# Substitutions in a minibinder against an ArsR-type protein

The target is an HTH arsR-type domain-containing protein from Thermodesulfobacteriota.

Target sequence: MEQLALKLKGLGDPTRLRVIRLLDHGELCVCDLMAALDLPQSTVSRHMSFLRNGGWVNGRRKGKWVYYTLAAPSDALQSEVLEILRRRLPDLEQARRDHERLMTHLANKTEETCSN

Starting binder: GSYYDYYYENDYELLVEAVDYYFELAFELGDSASGRELIRRLKNSDVFKALVRRAGEAGFSEEDIVYYFENEDKLDELLQKLARQ

The two are predicted to dock like this:
């Protein structure tokens, strides 16, 4: 019961649900998330730390930048929750706006974008 | 030196690790945690001590670094500045 509560605590926030939807596109760096969410790095870092400690995302460092992916679920409950979110979150208006913002950012992105 | 001194090659990477640890503490302590308790625990960490040592080489005090964690606007300015270097 306590471990399940920690997983859900790591997920239970509007911004973190938006991150789950965005990472369904694949690996994103901190700059991509900042652009898609329209949030500063400290705020994105807070949410990514919460998601990572809840077991929902992994981060890896490549050079000076951190890249994030959805974590492989550690149990059946987590797998089922993730499945539901991946199916239903794209239907939400905020998720469509985030997706649009991400696509615009990626289309305009050069290798120097994460350097900024 | 500490583990953090040997692994991190620039000030940006060390700051990012300290920021990540700070929010890990916030997650562990939950909604009832005060900002003062978060700062107290941060100050006792190896990553923060390494950050303060590196910042001291540039003339910044421990209080200067604590100020950034207490003022996210300023923290974001520092993150942006170090990311460019």
């Amino acid at each position: 019961m306590e471990q399940l509560a920690l997983k859900l605590k790591g997920l239970g926030d509007p911004t973190r649900l938006r991150v789950i939807r965005l990472l369904d596109h694949g690996e994103l760096c901190v700059c991509d998330l900042m652009a898609a969410l329209d949030l500063p790095q400290s705020t994105v870092s807070r949410h990514m730390s919460f998601l990572r400690n809840g077991g929902w995302v992994n981060g890896r460092r490549k050079g000076k930048w951190v890249y994030y992916t959805l974590a492989a679920p550690s149990d059946a409950l987590q797998s089922e929750v993730l499945e539901i979110l991946r199916r239903r979150l794209p239907d939400l208006e905020q998720a469509r706006r985030d997706h649009e913002r991400l696509m615009t950012h990626l289309a305009n992105k050069t290798e120097e974008t994460c350097s900024n | 030196g500490s583990y953090y001194d040997y692994y991190y090659e620039n000030d940006y990477e060390l700051l990012v690790e300290a920021v990540d640890y700070y929010f890990e503490l916030a997650f562990e302590l939950g909604d009832s945690a005060s900002g003062r308790e978060l700062i107290r625990r941060l100050k006792n960490s190896d990553v923060f001590k390494a950050l303060v040592r590196r910042a001291g080489e540039a003339g910044f005090s421990e209080e200067d670094i604590v100020y950034y964690f207490e003022n996210e606007d300023k923290l974001d300015e520092l993150l942006q500045k170090l990311a460019r270097q």

All structures and effects here come from comparing computer predictions, and none is measured.

## Trial 1: E24Y

Q: What does E24Y, in helix 2, do to the starting binder?

A: Predicted binding is much weaker. The backbone of E24 hydrogen-bonds to the target's S49, whereas Y24 loses that bond and rests against the target's N53. Far along the binder, A83 also stops packing on the target's W65, so the bulky ring may shift how the whole binder sits. The starting design remains the incumbent.

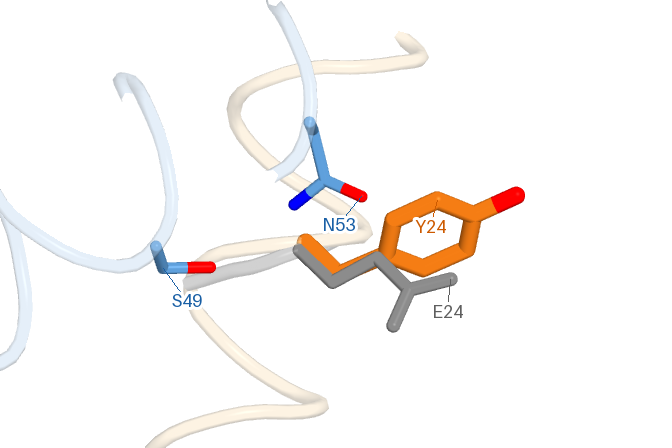
E24Y beside target residues S49 and N53, with the old side chain gray, the new one orange and the target's residues blue. Each close-up shows one of several predicted models, with close polar atoms joined by dashes; some don't hold up in repeat predictions, and the text doesn't count them.

## Trial 2: E28Y and L79M

Q: How does the incumbent respond to E28Y in helix 2 together with L79M in helix 6?

A: The modelled interface deteriorates sharply, and the binder has no reliable placement. E28 has no consistent contact to lose, while L79 packs against the target's Q41. Flexible methionine might fit there less snugly than branched leucine, but the two effects cannot be separated.

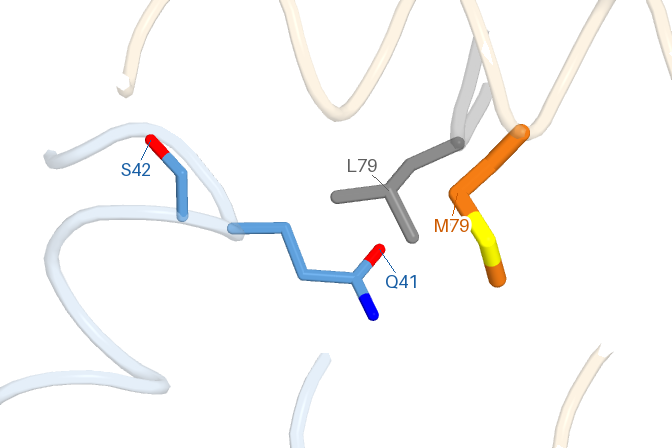
L79M laid onto the incumbent's pose, with target residues Q41 and S42.

## Trial 3: E17Q and E24G

Q: What follows when helix 2 takes both E17Q and E24G?

A: Predicted binding weakens greatly, leaving the pose uncertain. E17 forms a salt bridge with the target's R61, which neutral glutamine cannot reproduce. Glycine tends to loosen a helix, and here it falls where the binder's backbone bonds to the target's S49. Either change could be responsible.

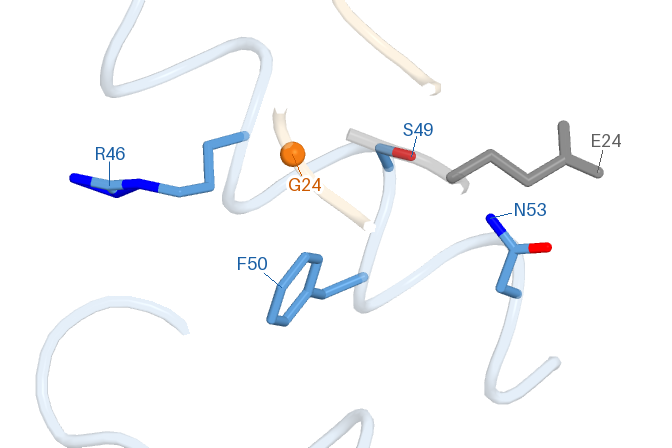
E24G laid onto the incumbent's pose, with target residues R46, S49, F50 and N53.

## Trial 4: E13I and L75I

Q: What is the effect of two isoleucines, E13I in helix 2 and L75I in helix 6?

A: The modelled interface deteriorates badly, with no dependable pose. E13 lies against the target's K64, while L75 only grazes the target's S42. Isoleucine removes a negative charge beside that lysine and, at both positions, suits a helix less well. Neither substitution is isolated.

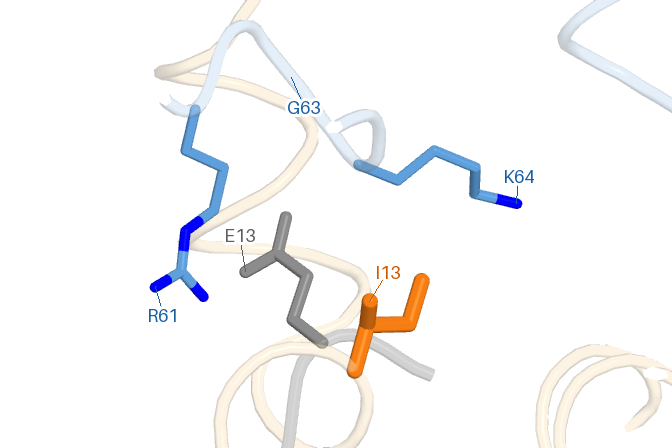
E13I laid onto the incumbent's pose, with target residues R61, G63 and K64.

## Trial 5: E13Y

Q: How does E13Y fare on its own?

A: Predicted binding is far weaker. An aromatic ring could in principle stack against the target's K64, where the glutamate packs, but the model finds no convincing arrangement. This basic patch may favor an acid over a large neutral group.

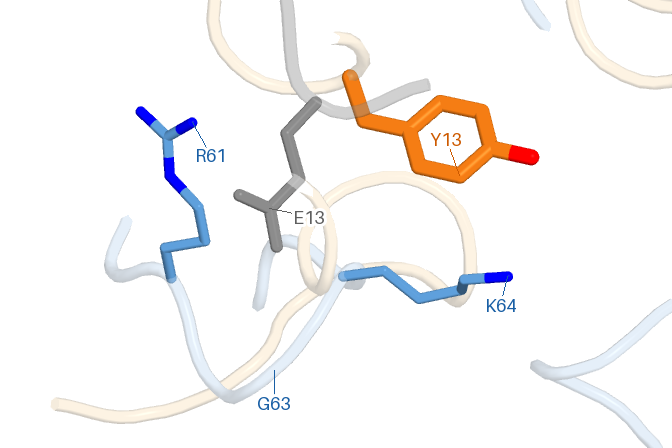
E13Y laid onto the incumbent's pose, with target residues R61, G63 and K64.

## Trial 6: E13R

Q: What happens when E13R reverses the charge?

A: The modelled interface deteriorates severely and the pose becomes unreliable. Arginine keeps a long, flexible chain for packing but brings a positive charge near the target's K64 and R61. Repulsion is a plausible contributor, on top of losing the acid.

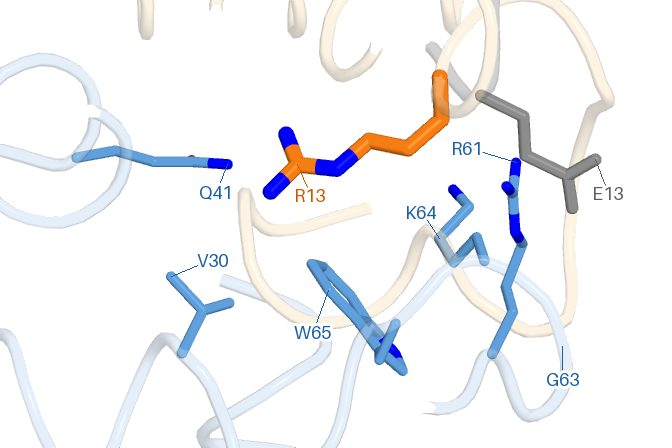
E13R laid onto the incumbent's pose, with target residues V30, Q41, R61, G63, K64 and W65.

## Trial 7: E13D

Q: And E13D, which keeps the charge on a shorter side chain?

A: Here too, predicted binding is much weaker. D13 forms a salt bridge with the target's R61 but gives up the packing on the target's K64. Charge alone is evidently insufficient: glutamate's extra reach, or its greater ease in a helix, probably matters as well.

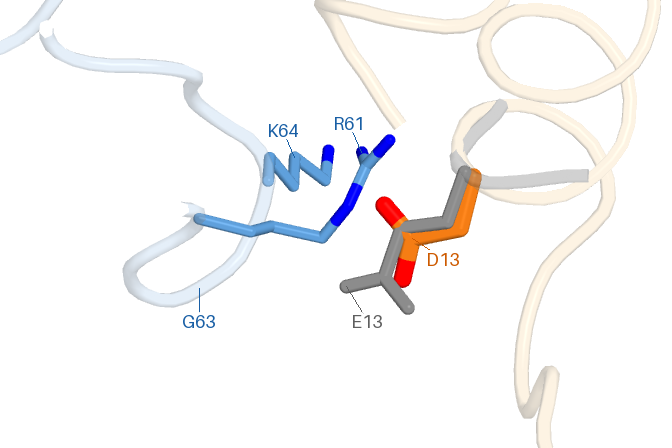
E13D with target residues R61, G63 and K64.

## Trial 8: E13G and Q80R

Q: What comes of pairing E13G with Q80R in helix 6?

A: The modelled interface deteriorates markedly, and no trustworthy pose emerges. Glycine leaves no side chain to meet the target's K64, while Q80 has no regular partner to lose. Losing E13 could be enough, given the preceding trials, though the arginine's share is unknown. The starting design is still the incumbent.

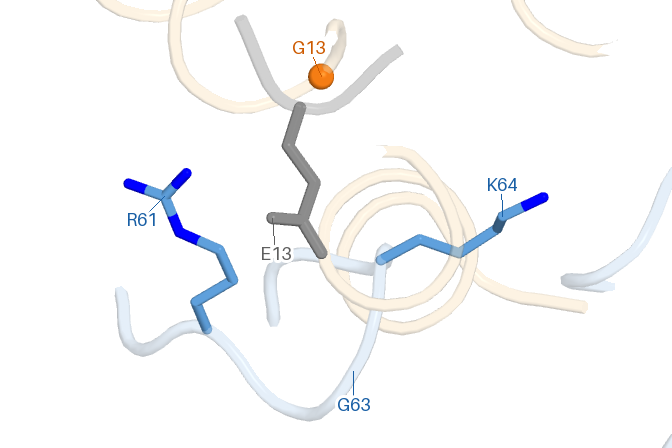
E13G laid onto the incumbent's pose, with target residues R61, G63 and K64.

## Trial 9: Y12W

Q: How does exchanging one aromatic for another, Y12W in helix 2, affect the design?

A: Predicted binding becomes far weaker, with the binder's position unresolved. Y12 both hydrogen-bonds to the target's Q41 and packs against its K64 and W65. Tryptophan is larger and lacks the hydroxyl, so it probably cannot do both jobs in the same space.

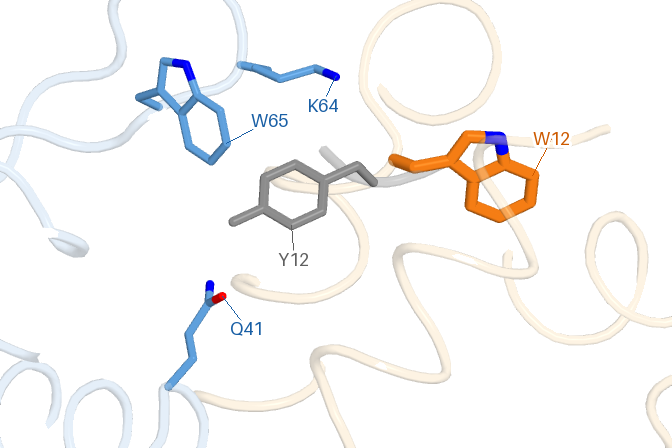
Y12W laid onto the incumbent's pose, with target residues Q41, K64 and W65.

## Trial 10: V19M and E28Y

Q: What do V19M and E28Y, both in helix 2, do together?

A: The modelled interface improves, and this variant becomes the incumbent. V19 only brushes the target's S45, whereas the longer M19 packs on its S42. Y28 gives a previously idle position contacts with the target's L6 and N53.

Elsewhere, the binder's E13 gains a salt bridge to R61, and its E24 gains one to R52 along with packing on N53. Its A83 loses a backbone bond to K64 and packing on W65. Added buried surface probably helps, but neither substitution can take sole credit. Since E28Y also appears in trial 2, suspicion there shifts toward L79M.

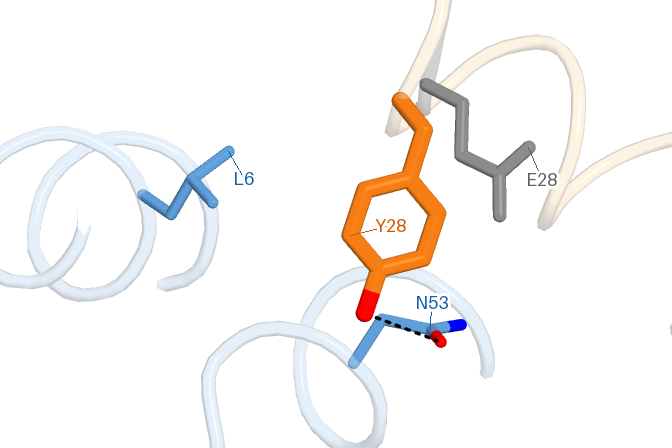
E28Y with target residues L6 and N53.

## Trial 11: Y8D and M19T

Q: How does the incumbent, now carrying M19 and Y28, respond to Y8D with M19T?

A: Predicted binding is much weaker, and the pose is in doubt. Y8, in a binder loop, packs on the target's R61, and aspartate offers a complementary charge but no ring. Threonine is shorter than methionine and may not reach the target's S42. Either loss could account for the result.

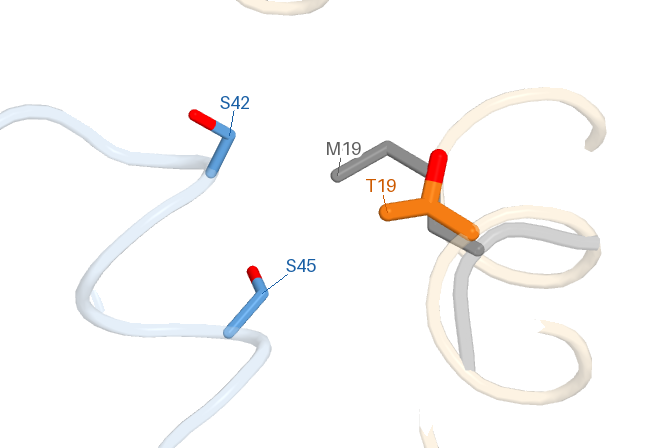
M19T with target residues S42 and S45.

## Trial 12: V16L

Q: What does V16L, one extra carbon in helix 2, change?

A: Predicted binding is essentially unchanged, so the incumbent stays. V16 skims the target's Q41, and L16 touches Q41, R61 and K64 only lightly. The binder gains packing from F23 to S49 and from L75 to S42, and regains A83's backbone bond to K64. However, E13 loses its contacts with the target's R61 and K64, and E24 its bond to the target's S49. These gains and losses appear to cancel.

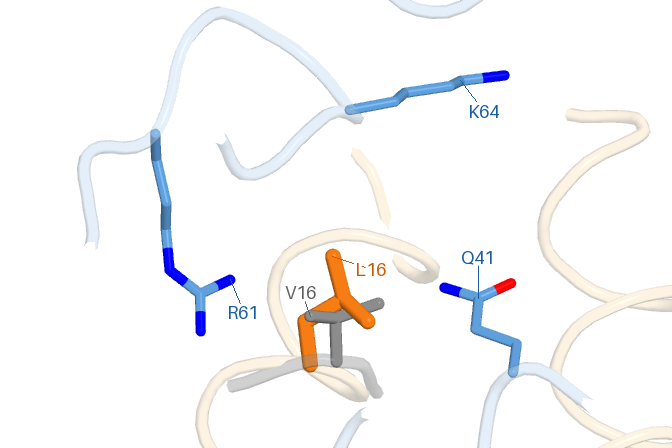
V16L with target residues Q41, R61 and K64.

## Trial 13: Y8D and L75T

Q: What happens when Y8D is combined with L75T?

A: The modelled interface deteriorates steeply, without a credible pose. The ring that packs on the target's R61 is again removed, and polar threonine replaces a leucine that hardly meets the target's S42. Y8D is shared with trial 11, which makes it a suspect, but it is never tested alone.

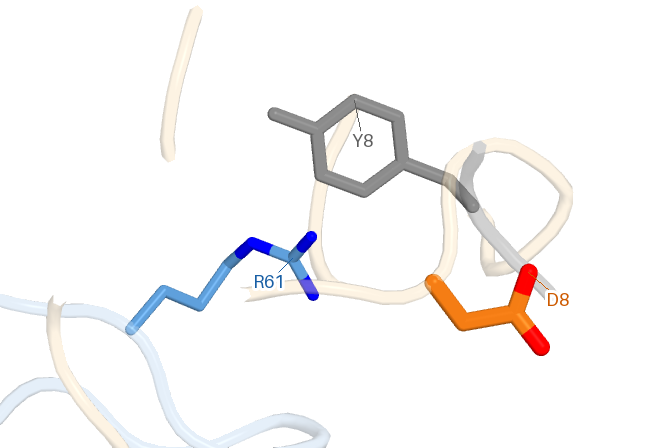
Y8D laid onto the incumbent's pose, with target residue R61.

## Trial 14: L75Y

Q: What is the effect of L75Y alone?

A: Predicted binding weakens drastically, and the binder's placement is uncertain. The faint contact between L75 and the target's S42 does not explain this. Leucine may instead support the binder's own packing, which could also bear on the isoleucine and threonine variants in trials 4 and 13.

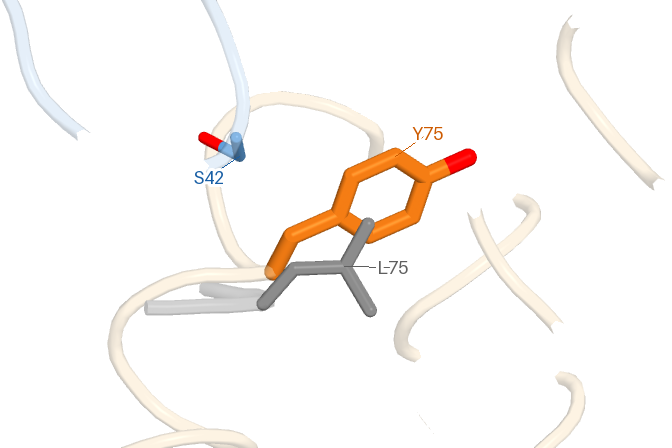
L75Y with target residue S42.

## Trial 15: E24P

Q: How does the incumbent take E24P?

A: The modelled interface deteriorates greatly, leaving no secure pose. In the incumbent, E24 bonds through its backbone to the target's S49, forms a salt bridge with R52 and packs on N53. Proline removes the acid and tends to kink a helix. Like tyrosine and glycine before it, it may disturb how this stretch lies against the target.

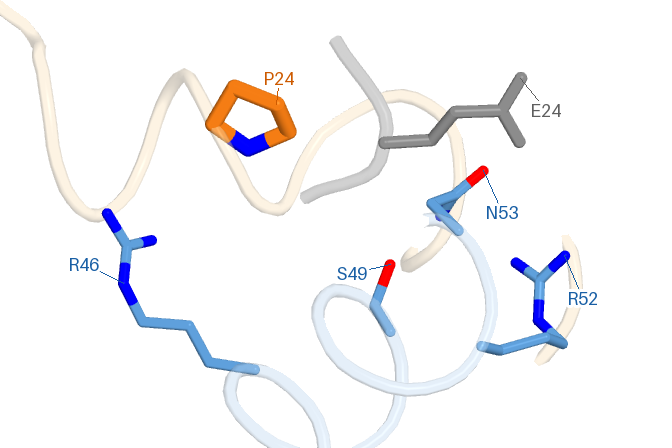
E24P laid onto the incumbent's pose, with target residues R46, S49, R52 and N53.

## Trial 16: F27L

Q: What does F27L, which keeps this helix 2 position hydrophobic, do?

A: Predicted binding is far weaker, and the model cannot place the binder with confidence. F27 nestles among the target's L6, K9, G10, F50 and N53, while its backbone bonds to K9. Leucine is smaller and lacks a flat ring, so it probably fills this site poorly.

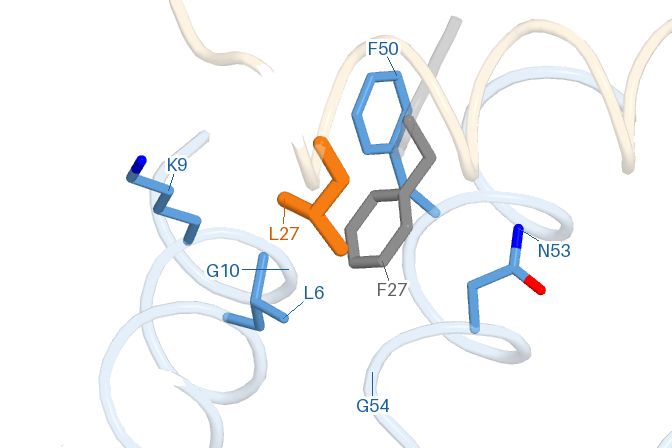
F27L laid onto the incumbent's pose, with target residues L6, K9, G10, F50, N53 and G54.

## Trial 17: A26E

Q: What results from A26E in helix 2?

A: Predicted binding is stronger, making this variant the incumbent. A26 packs on the target's F50, and E26 keeps that contact while adding a salt bridge to the target's R46. Glutamate seems to suit the spot because its carbon stem can lie against the ring while its tip reaches the arginine.

The binder's D31 also gains a salt bridge to K9 and its A83 recovers the backbone bond to K64, while its E24 stops packing on N53.

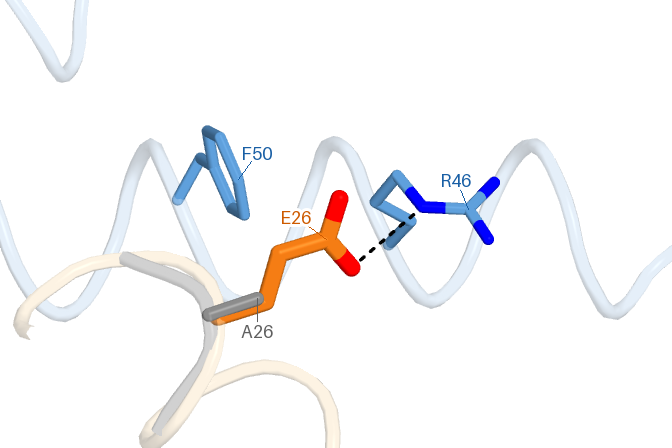
A26E with target residues R46 and F50.

## The final design

The best design carries V19M, A26E and E28Y. Its modelled interface is confident, and its predicted binding is much stronger than that of the starting design.

Final binder: GSYYDYYYENDYELLVEAMDYYFELEFYLGDSASGRELIRRLKNSDVFKALVRRAGEAGFSEEDIVYYFENEDKLDELLQKLARQ

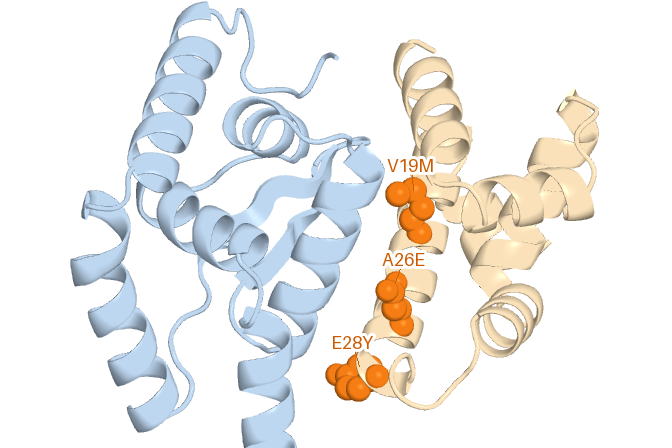
The whole final complex, with the target pale blue, the binder pale orange and the side chains that differ from the start as orange spheres.

## What this target wants from a binder

The predictions favor a helix that combines fitted aromatic rings with acids facing the target's basic residues. On binder helix 2, they favor phenylalanine at 27, against target residues including G10 and F50, and tyrosine at 12, between the target's Q41, K64 and W65. M19 and Y28 add packing and are favored as a pair, while Y8 rests on the target's R61.

Glutamate is preferred at binder positions 13, 24 and 26, near the target's R61 and K64, S49, and R46, respectively. The final model also pairs the binder's E17 with R61, D20 with R52, D31 with K9 and E72 with R46, though none of these is tested alone. Helix 6 supplies a second foothold: D76 hydrogen-bonds to the target's Q41 and S42, L79 packs on Q41, and A83 meets K64 and W65.

The predictions argue against replacing E13, putting tyrosine or proline at 24, or enlarging L75 to tyrosine despite its slight contact. Even the conservative E13D, Y12W and F27L are costly. What they favor is keeping these anchors and extending nearby side chains that make little contact, where the new chemistry matches the target's surface.